Q: What chemical problem does a binder face on the ribonuclease P protein component from Bifidobacteriaceae?

A: The site mixes exposed hydrophobic side chains with lysines, arginines and histidines. A binder has to cover the greasy patch while accommodating the polar, largely positive groups around it. All structures and binding outcomes here are computed, not measured.

Q: The target sequence is: MDRLKGHKDFVAVLKKHQKFSSRDIVLHYSIYRQPEPGSPRKGIKSSPVTGCRDIDIRLGLAVSKSVGNAVMRNTVKRRLRVLAKKYEGYLTDLPSAGTLCIDIVVRAKPSAAYARFDALDSQMEKIYAGLREKSAEYPADKPAA

The starting 63-residue minibinder, our first template, is: QYELFQEMKEYAEILIEANGGDGLSDARLRMIVADAAPLYKDFLSPEVLRRSAEILFEYFKNQ

Predicted complex (target, then binder):
Amino acid sequence: MDRLKGHKDFVAVLKKHQKFSSRDIVLHYSIYRQPEPGSPRKGIKSSPVTGCRDIDIRLGLAVSKSVGNAVMRNTVKRRLRVLAKKYEGYLTDLPSAGTLCIDIVVRAKPSAAYARFDALDSQMEKIYAGLREKSAEYPADKPAA
Amino acid sequence: QYELFQEMKEYAEILIEANGGDGLSDARLRMIVADAAPLYKDFLSPEVLRRSAEILFEYFKNQ
């Protein structure tokens, strides 16, 4: 799972206005097909020659000062990274007709500072299950009609 | 509308964090906040967008 980098990448995700919310977490997402063959994404290395990418996922985290001090913010970031990795398989296991890209920004609400890990775990599971459904509904890559 | 402004504020907060959070110059902060407002160009007038960007800049500058 790659990291979402740069201001412009975050803007592109937020521009979609698509999200899942829970008590302590908001997940913003952007689902799209890989660009045309003459327009590679910046910073993404080629896959091995024999392999094709089915699902390409990038993750960014947003844990602002409203969550707490630096120690608290780092703890929350670490927990969210662990959980995003735990549930990554909900997305990578999807059957795909062509390369599907999923850009994700996970924001911690201030209440995340006081949430138990198992509460965050349950919330992330439900959010990723919902995101799986949205990704599965995404139209197959077809020639123009 | 105050609900759309609260969403703009959340988006600006995300973008500020994406740019390092602390130690942003006023110029960089203004640029970052200004990118949150156009996300609502289909919902709000240009005048409201400009005012919202100014209010958000002052809010985050004073934090």

Trial 1 is E10Y+E17L, in the binder's first helix. E10 forms a salt bridge with target R107, while E17 lies against target A62 and V63 and pairs with K77. Does this weaken or strengthen the association?

A: It is predicted to weaken it. Y10 hydrogen-bonds to target H28 and still touches R107, and L17 reaches S64, but both salt bridges vanish and binder I14 leaves target F10. The cost could come from either mutation.

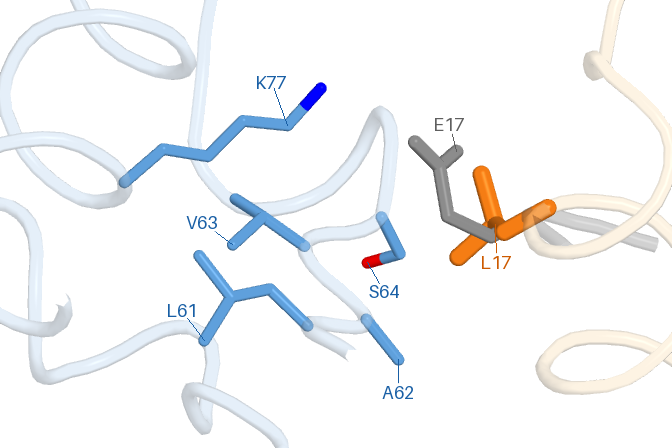
E17L near target A62, V63, S64 and K77, with the old side chain gray, the new one orange and target residues blue. Only one of the repeated predictions is pictured each time, with dashes for its possible hydrogen bonds; the text counts only contacts that most of the models share.

Q: Trial 2 is N19L. Binder N19, in the first helix, hydrogen-bonds to target H7. How is the favourability of binding affected?

A: It goes down in the prediction, and no reliable binding arrangement emerges. Leucine is similar in size but cannot make that hydrogen bond, which may be the reason.

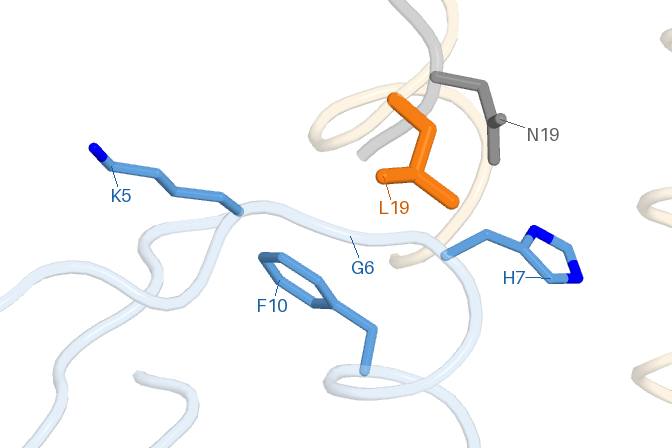
N19L near target H7 and F10.

Q: Trial 3 is F43Y, at a binder loop residue that grazes target H17. Would swapping the template for it improve our hit?

A: No, it is predicted to be a lateral change. Y43 finds no stable partner, and binder E13 slips off target S64. The position seems too peripheral for a hydroxyl to matter.

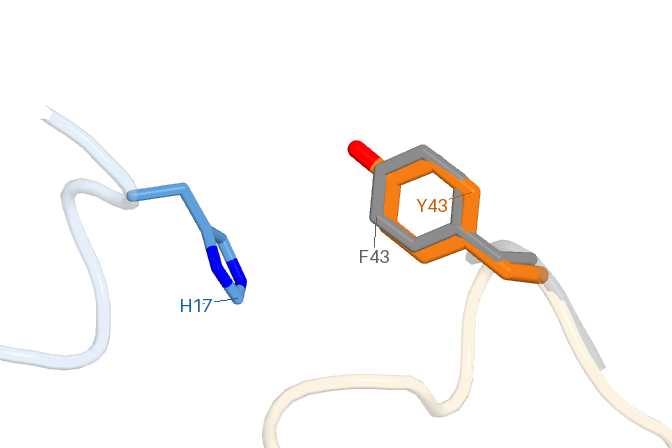
F43Y near target H17.

Q: Trial 4 is E10H, replacing the glutamate paired with target R107. Is the association weaker or stronger?

A: Stronger, as modelled, so E10H joins the template. H10 hydrogen-bonds to R107 and rests against it. Binder E7 gains a salt bridge to target K19, Y11 bonds to the backbone of target L14, and I14 reaches target V105. The helix may seat better, outweighing the lost ion pair.

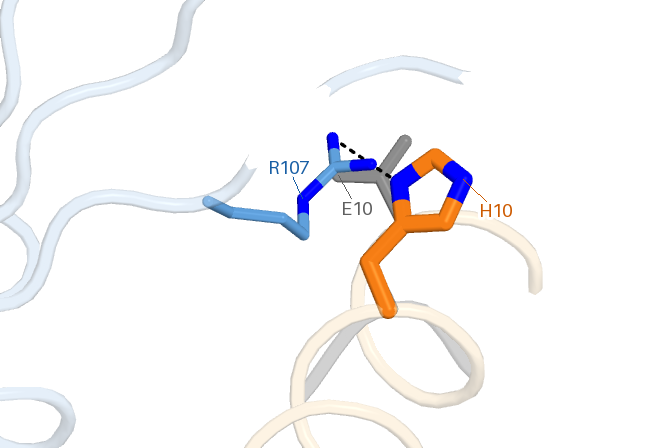
E10H near target R107.

Q: Trial 5 is E17D. In this template, binder E17 lies against target A62, V63 and S64. What happens to the favourability of binding?

A: It is predicted to fall. D17 hydrogen-bonds to the V63 backbone and pairs with K77, but gives up the packing. The shorter side chain may lose more in surface contact than it gains in polar bonds.

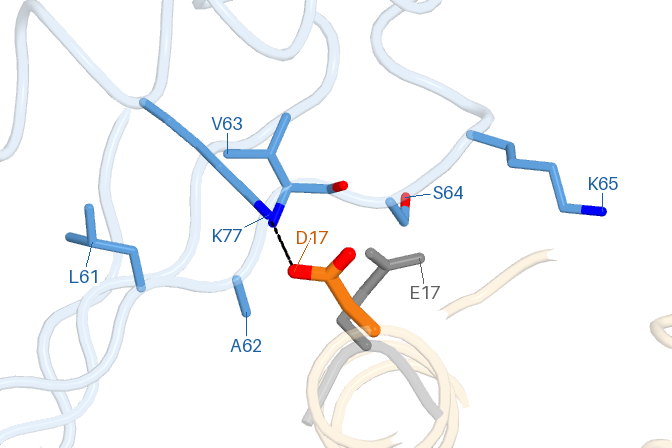
E17D near target A62, V63, S64 and K77.

Q: Trial 6 is E17D+L39I. Alongside that same glutamate, it changes L39 in the second helix, which touches target L14 and K15 and bonds through its backbone to H17. Is this a better hit?

A: No, a predicted setback. D17 makes the same polar bonds and touches A62 and V63. I39 keeps leucine's contacts and adds packing on target H17, which binder Y11 stops resting against. Isoleucine does not rescue E17D.

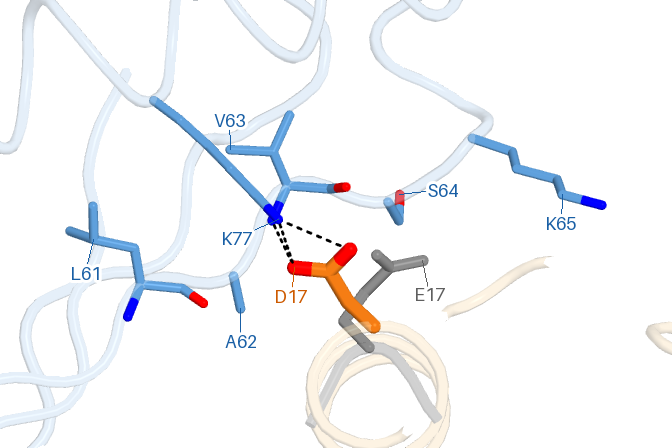
E17D near target A62, V63 and K77.

Q: Trial 7 is D22Q+L39N. Binder loop residue D22 pairs with target K65, and L39 covers target L14 and K15. Does the association weaken or strengthen?

A: It weakens greatly in the prediction. Q22 has no lasting contact, and N39 bonds to the K15 backbone and touches H17 but leaves L14. Binder E17 trades A62 and S64 for a salt bridge to K77. Losing either the charge or the hydrophobic cover could be responsible.

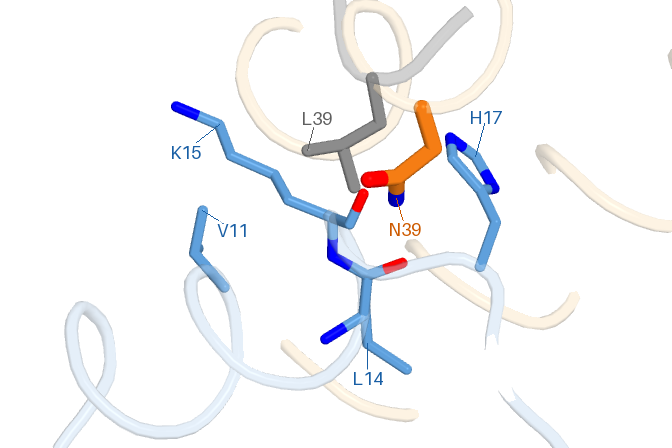
L39N near target L14, K15 and H17.

Q: Trial 8 is Y11H+I14T, both in the first helix. Y11 touches target L14, H17 and H28, hydrogen-bonding to H17 and the L14 backbone. I14 sits among target F10, L14, A62, V105 and R107. How is binding affected?

A: Its computed favourability drops. H11 retains only packing on L14, T14 no longer reaches V105 or R107, and binder E17 leaves A62. Threonine plausibly fills the hydrophobic patch poorly, though its effect is not isolated.

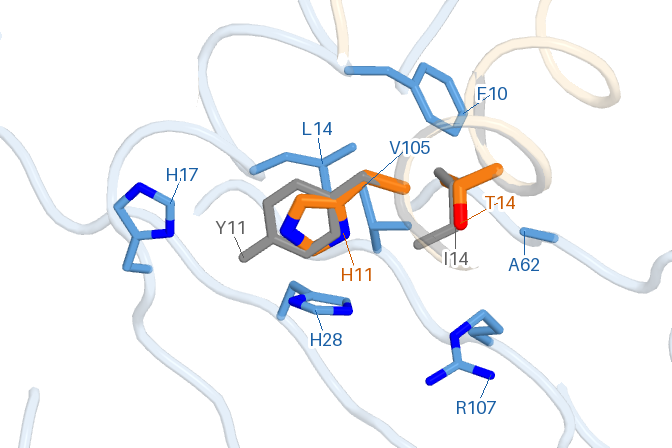
Y11H and I14T near target F10, L14, H17, H28, A62, V105 and R107.

Q: Trial 9 puts F43Y on the current template, where F43 still only brushes target H17. Would the swap improve our hit?

A: No, the prediction is about level. Y43 brushes H17 just as lightly, apparently giving its hydroxyl nothing to do.

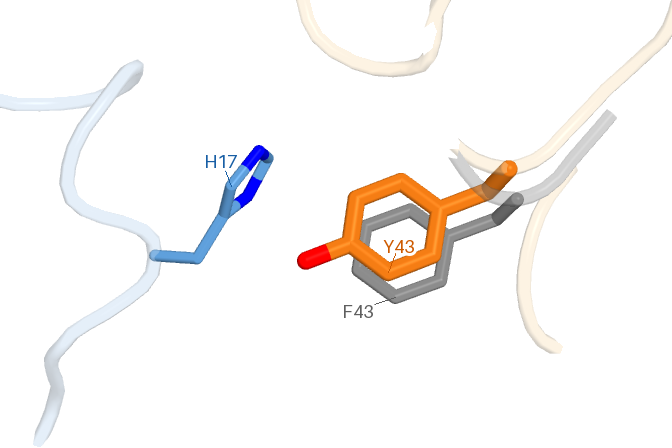
F43Y beside target H17.

Q: Trial 10 is Y11D+E17D. It replaces the tyrosine spanning target L14, H17 and H28, and the glutamate against A62, V63 and S64. Weaker or stronger association?

A: Much stronger, by prediction, and both mutations enter the template. D11 touches only L14. D17 touches A62, bonds to the V63 backbone and pairs with K77. Binder I14 gains target H28, and F43 settles onto target H17. Since E17D alone fared worse, Y11D makes the difference here, although it is never tried alone. Removing the ring may allow closer seating, and the added acid may suit this basic surface.

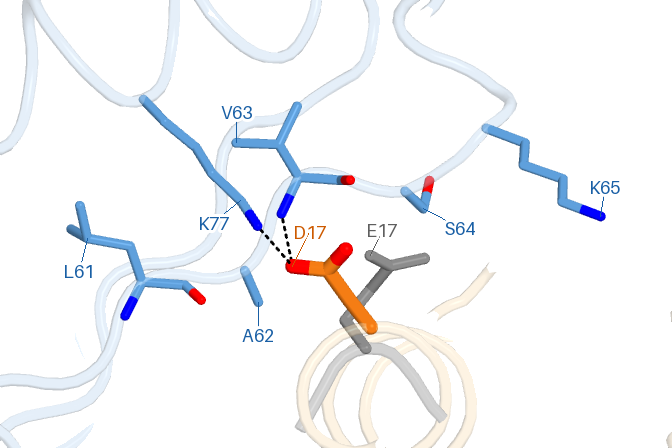
E17D beside target A62, V63 and K77.

Q: Trial 11 is E13K+A18S, in the first helix. E13 touches target S64, and A18 touches target F10. What happens to the favourability of binding?

A: It falls steeply in the model. Both new residues keep those contacts, and binder D22 adds packing on K65, but D17 shifts to S64, losing A62, V63 and K77. A positive charge near a basic surface, or a hydroxyl against phenylalanine, might disturb the helix.

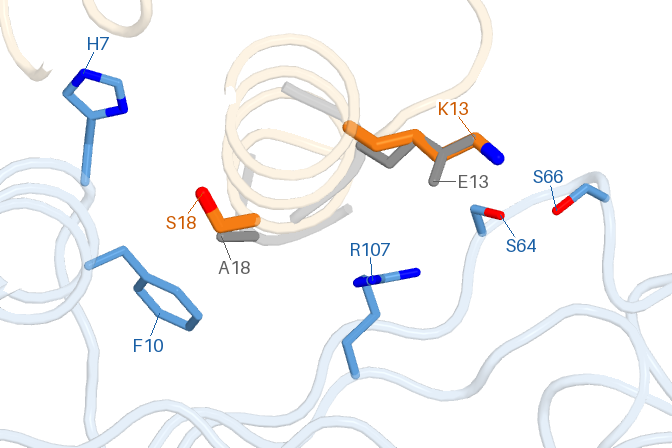
E13K and A18S near target F10 and S64.

Q: Trial 12 is F43Y, with F43 now resting on target H17. Does it make a better hit?

A: No, a sideways move in the prediction. Y43 only skims H17, suggesting that this contact contributes little.

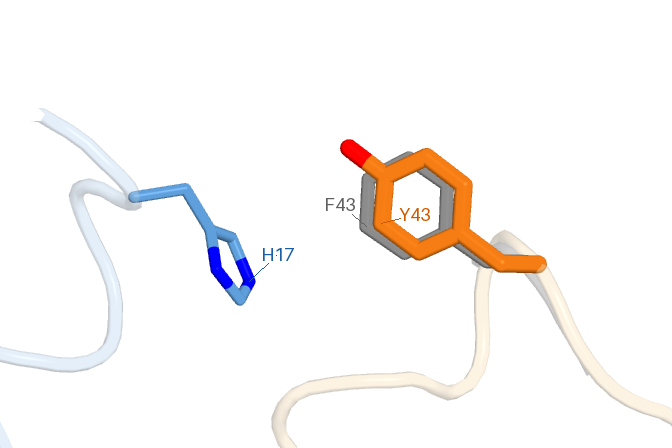
F43Y with target H17.

Q: Trial 13 is D11M+L39K. Binder D11 touches target L14, and L39 lies on L14 and K15, its backbone bonded to H17. Is the association weakened or strengthened?

A: It is predicted to be far weaker, with no dependable placement of the binder. The pair removes an acid and puts a lysine beside target K15, so poorer charge matching is plausible, but the mutations cannot be separated.

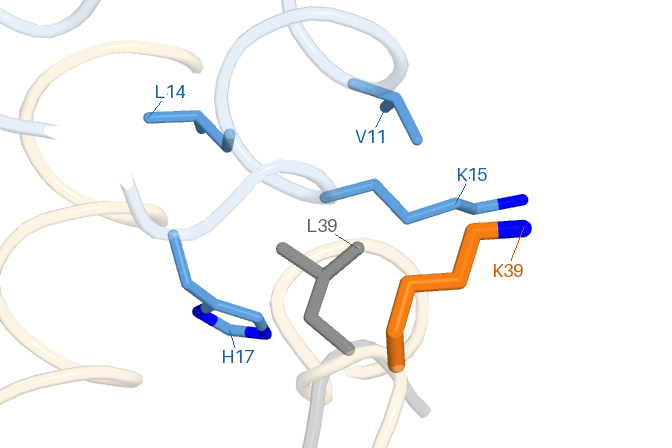
L39K near target L14, K15 and H17, with the variant overlaid on the template's pose.

Q: Trial 14 is F43Q, removing the ring that rests on target H17. How is the favourability of binding affected?

A: It is essentially unaffected in the model. Q43 makes only glancing contact with H17, so an aromatic side chain seems unnecessary here.

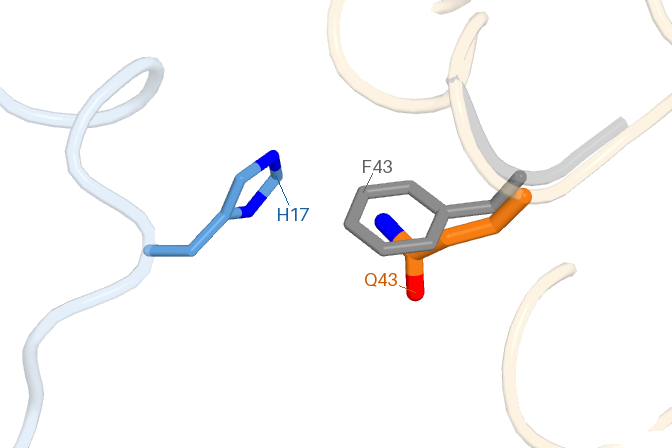
F43Q near target H17.

Q: Trial 15 is E7M+D11N, in the first helix. E7 pairs with target K19, and D11 touches target L14. Would this swap improve our hit?

A: No, it is a large predicted setback, and the complex has no well-defined arrangement. Both mutations remove negative charge. Asparagine nearly preserves aspartate's shape, which points toward electrostatics without saying which acid matters more.

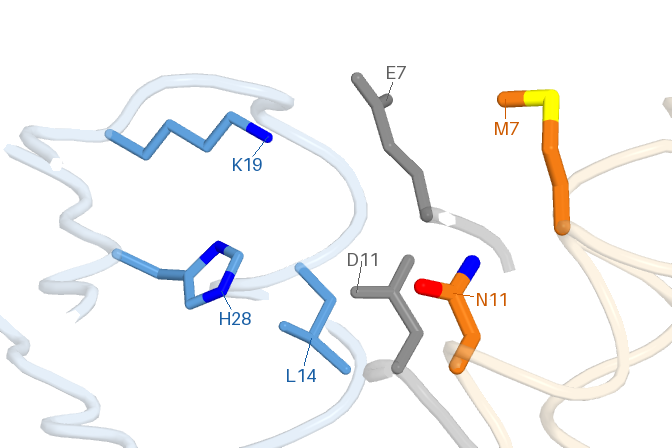
E7M and D11N near target L14, K19 and H28.

Q: Trial 16 is L15Q. Binder L15, in the first helix, nestles among target H7, F10, V11 and L14. Does the association weaken or strengthen?

A: It weakens sharply in the prediction, leaving the binder's placement uncertain. Burying a polar amide on this mostly hydrophobic surface probably costs water bonds that the target cannot replace.

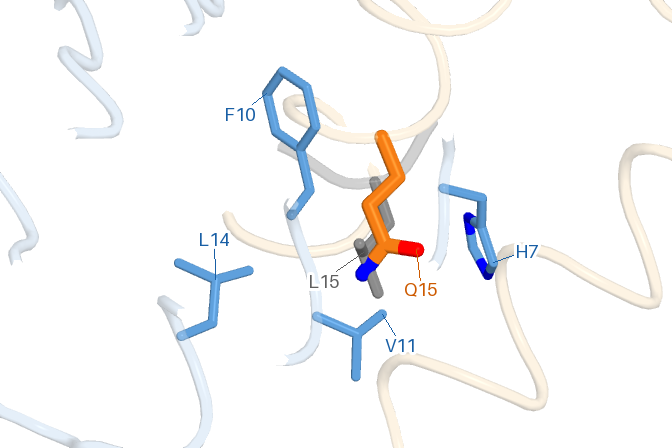
L15Q near target H7, F10, V11 and L14.

Q: Trial 17 is Q63Y, at the binder's C-terminus, which hardly touches target K65. Does binding become more favourable?

A: It becomes less favourable, as computed. Y63 lies against K65 and hydrogen-bonds to S64 and the backbones of K65 and S66, while binder I14 loses target H28. The new edge contacts may pull the binder off its best central fit.

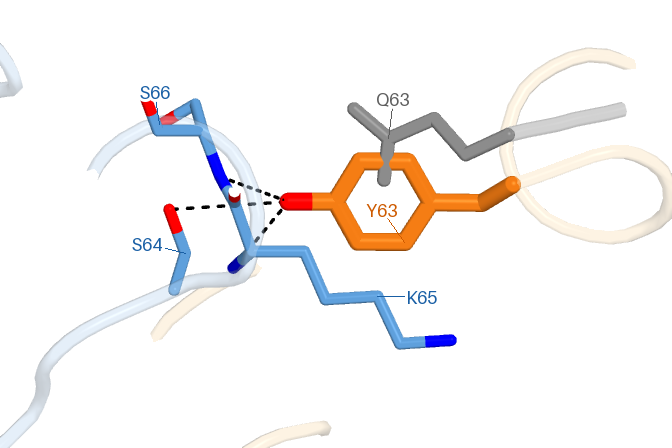
Q63Y near target S64, K65 and S66.

Q: Trial 18 is E7A+N19H. Binder E7 pairs with target K19, and N19 hydrogen-bonds to and touches target H7. Is this an improved hit?

A: No, a major predicted setback. H19 preserves both interactions with H7, whereas A7 has no persistent contact. The lost salt bridge is the likelier cause, though histidine could contribute.

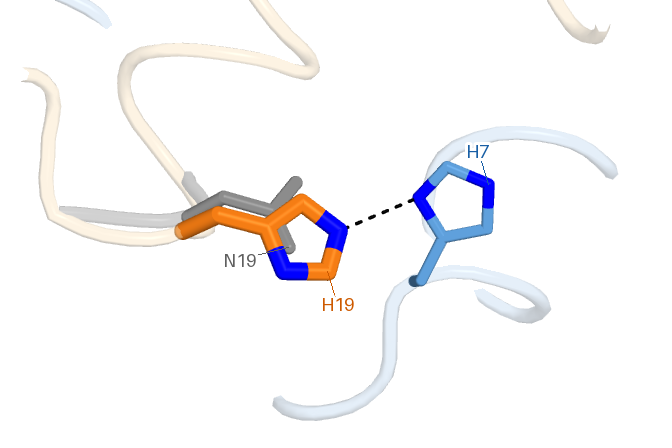
N19H near target H7.

Q: Trial 19 is P38D. Binder P38, in the second helix, has no stable contact with the target. Weaker or stronger association?

A: Stronger in the prediction, so P38D joins the template. D38 has no stable contact either, so contacts do not explain the gain. Replacing proline may steady the helix, or the extra acid may attract the basic target from a distance.

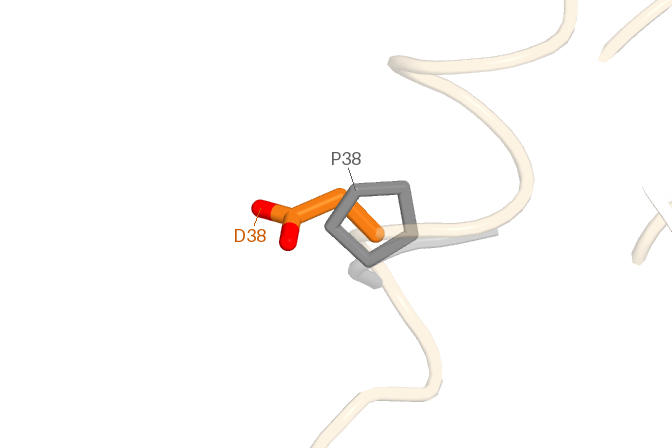
P38D, with no target residue close enough to be drawn.

Q: Which design comes out best overall?

A: The one carrying E10H+Y11D+E17D+P38D, predicted to bind far better than the start and with a confidently modelled interface. Its sequence is: QYELFQEMKHDAEILIDANGGDGLSDARLRMIVADAADLYKDFLSPEVLRRSAEILFEYFKNQ

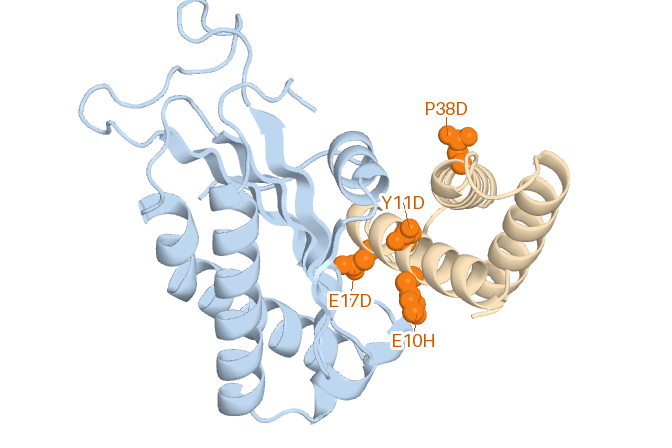
The final complex, with the target pale blue, the binder pale orange and side chains that differ from the start as orange spheres.

Q: What does this target want from a binder?

A: The predictions favor a hydrophobic centre, with binder I14, L15 and A18 covering the patch around target F10, and L39 on target L14 and K15. L15 has the clearest evidence, since the others change only in pairs.

Around that centre, they favor acids: binder E7 facing target K19, D22 facing K65, and D17 facing K77, the last only in company with D11. Aspartate is also favored at 38, without direct contact. Binder H10 suits target R107, and N19 and D35 supply hydrogen bonds to target H7. Position 43 tolerates phenylalanine, tyrosine or glutamine.

The predictions argue against polar groups in the centre, leucine at 19, tyrosine at 63, and combinations that add lysine or strip away the acids at 7, 11 or 22. Extra hydrogen bonds and salt bridges do not guarantee a gain, so each mutation is best judged by how the whole interface responds.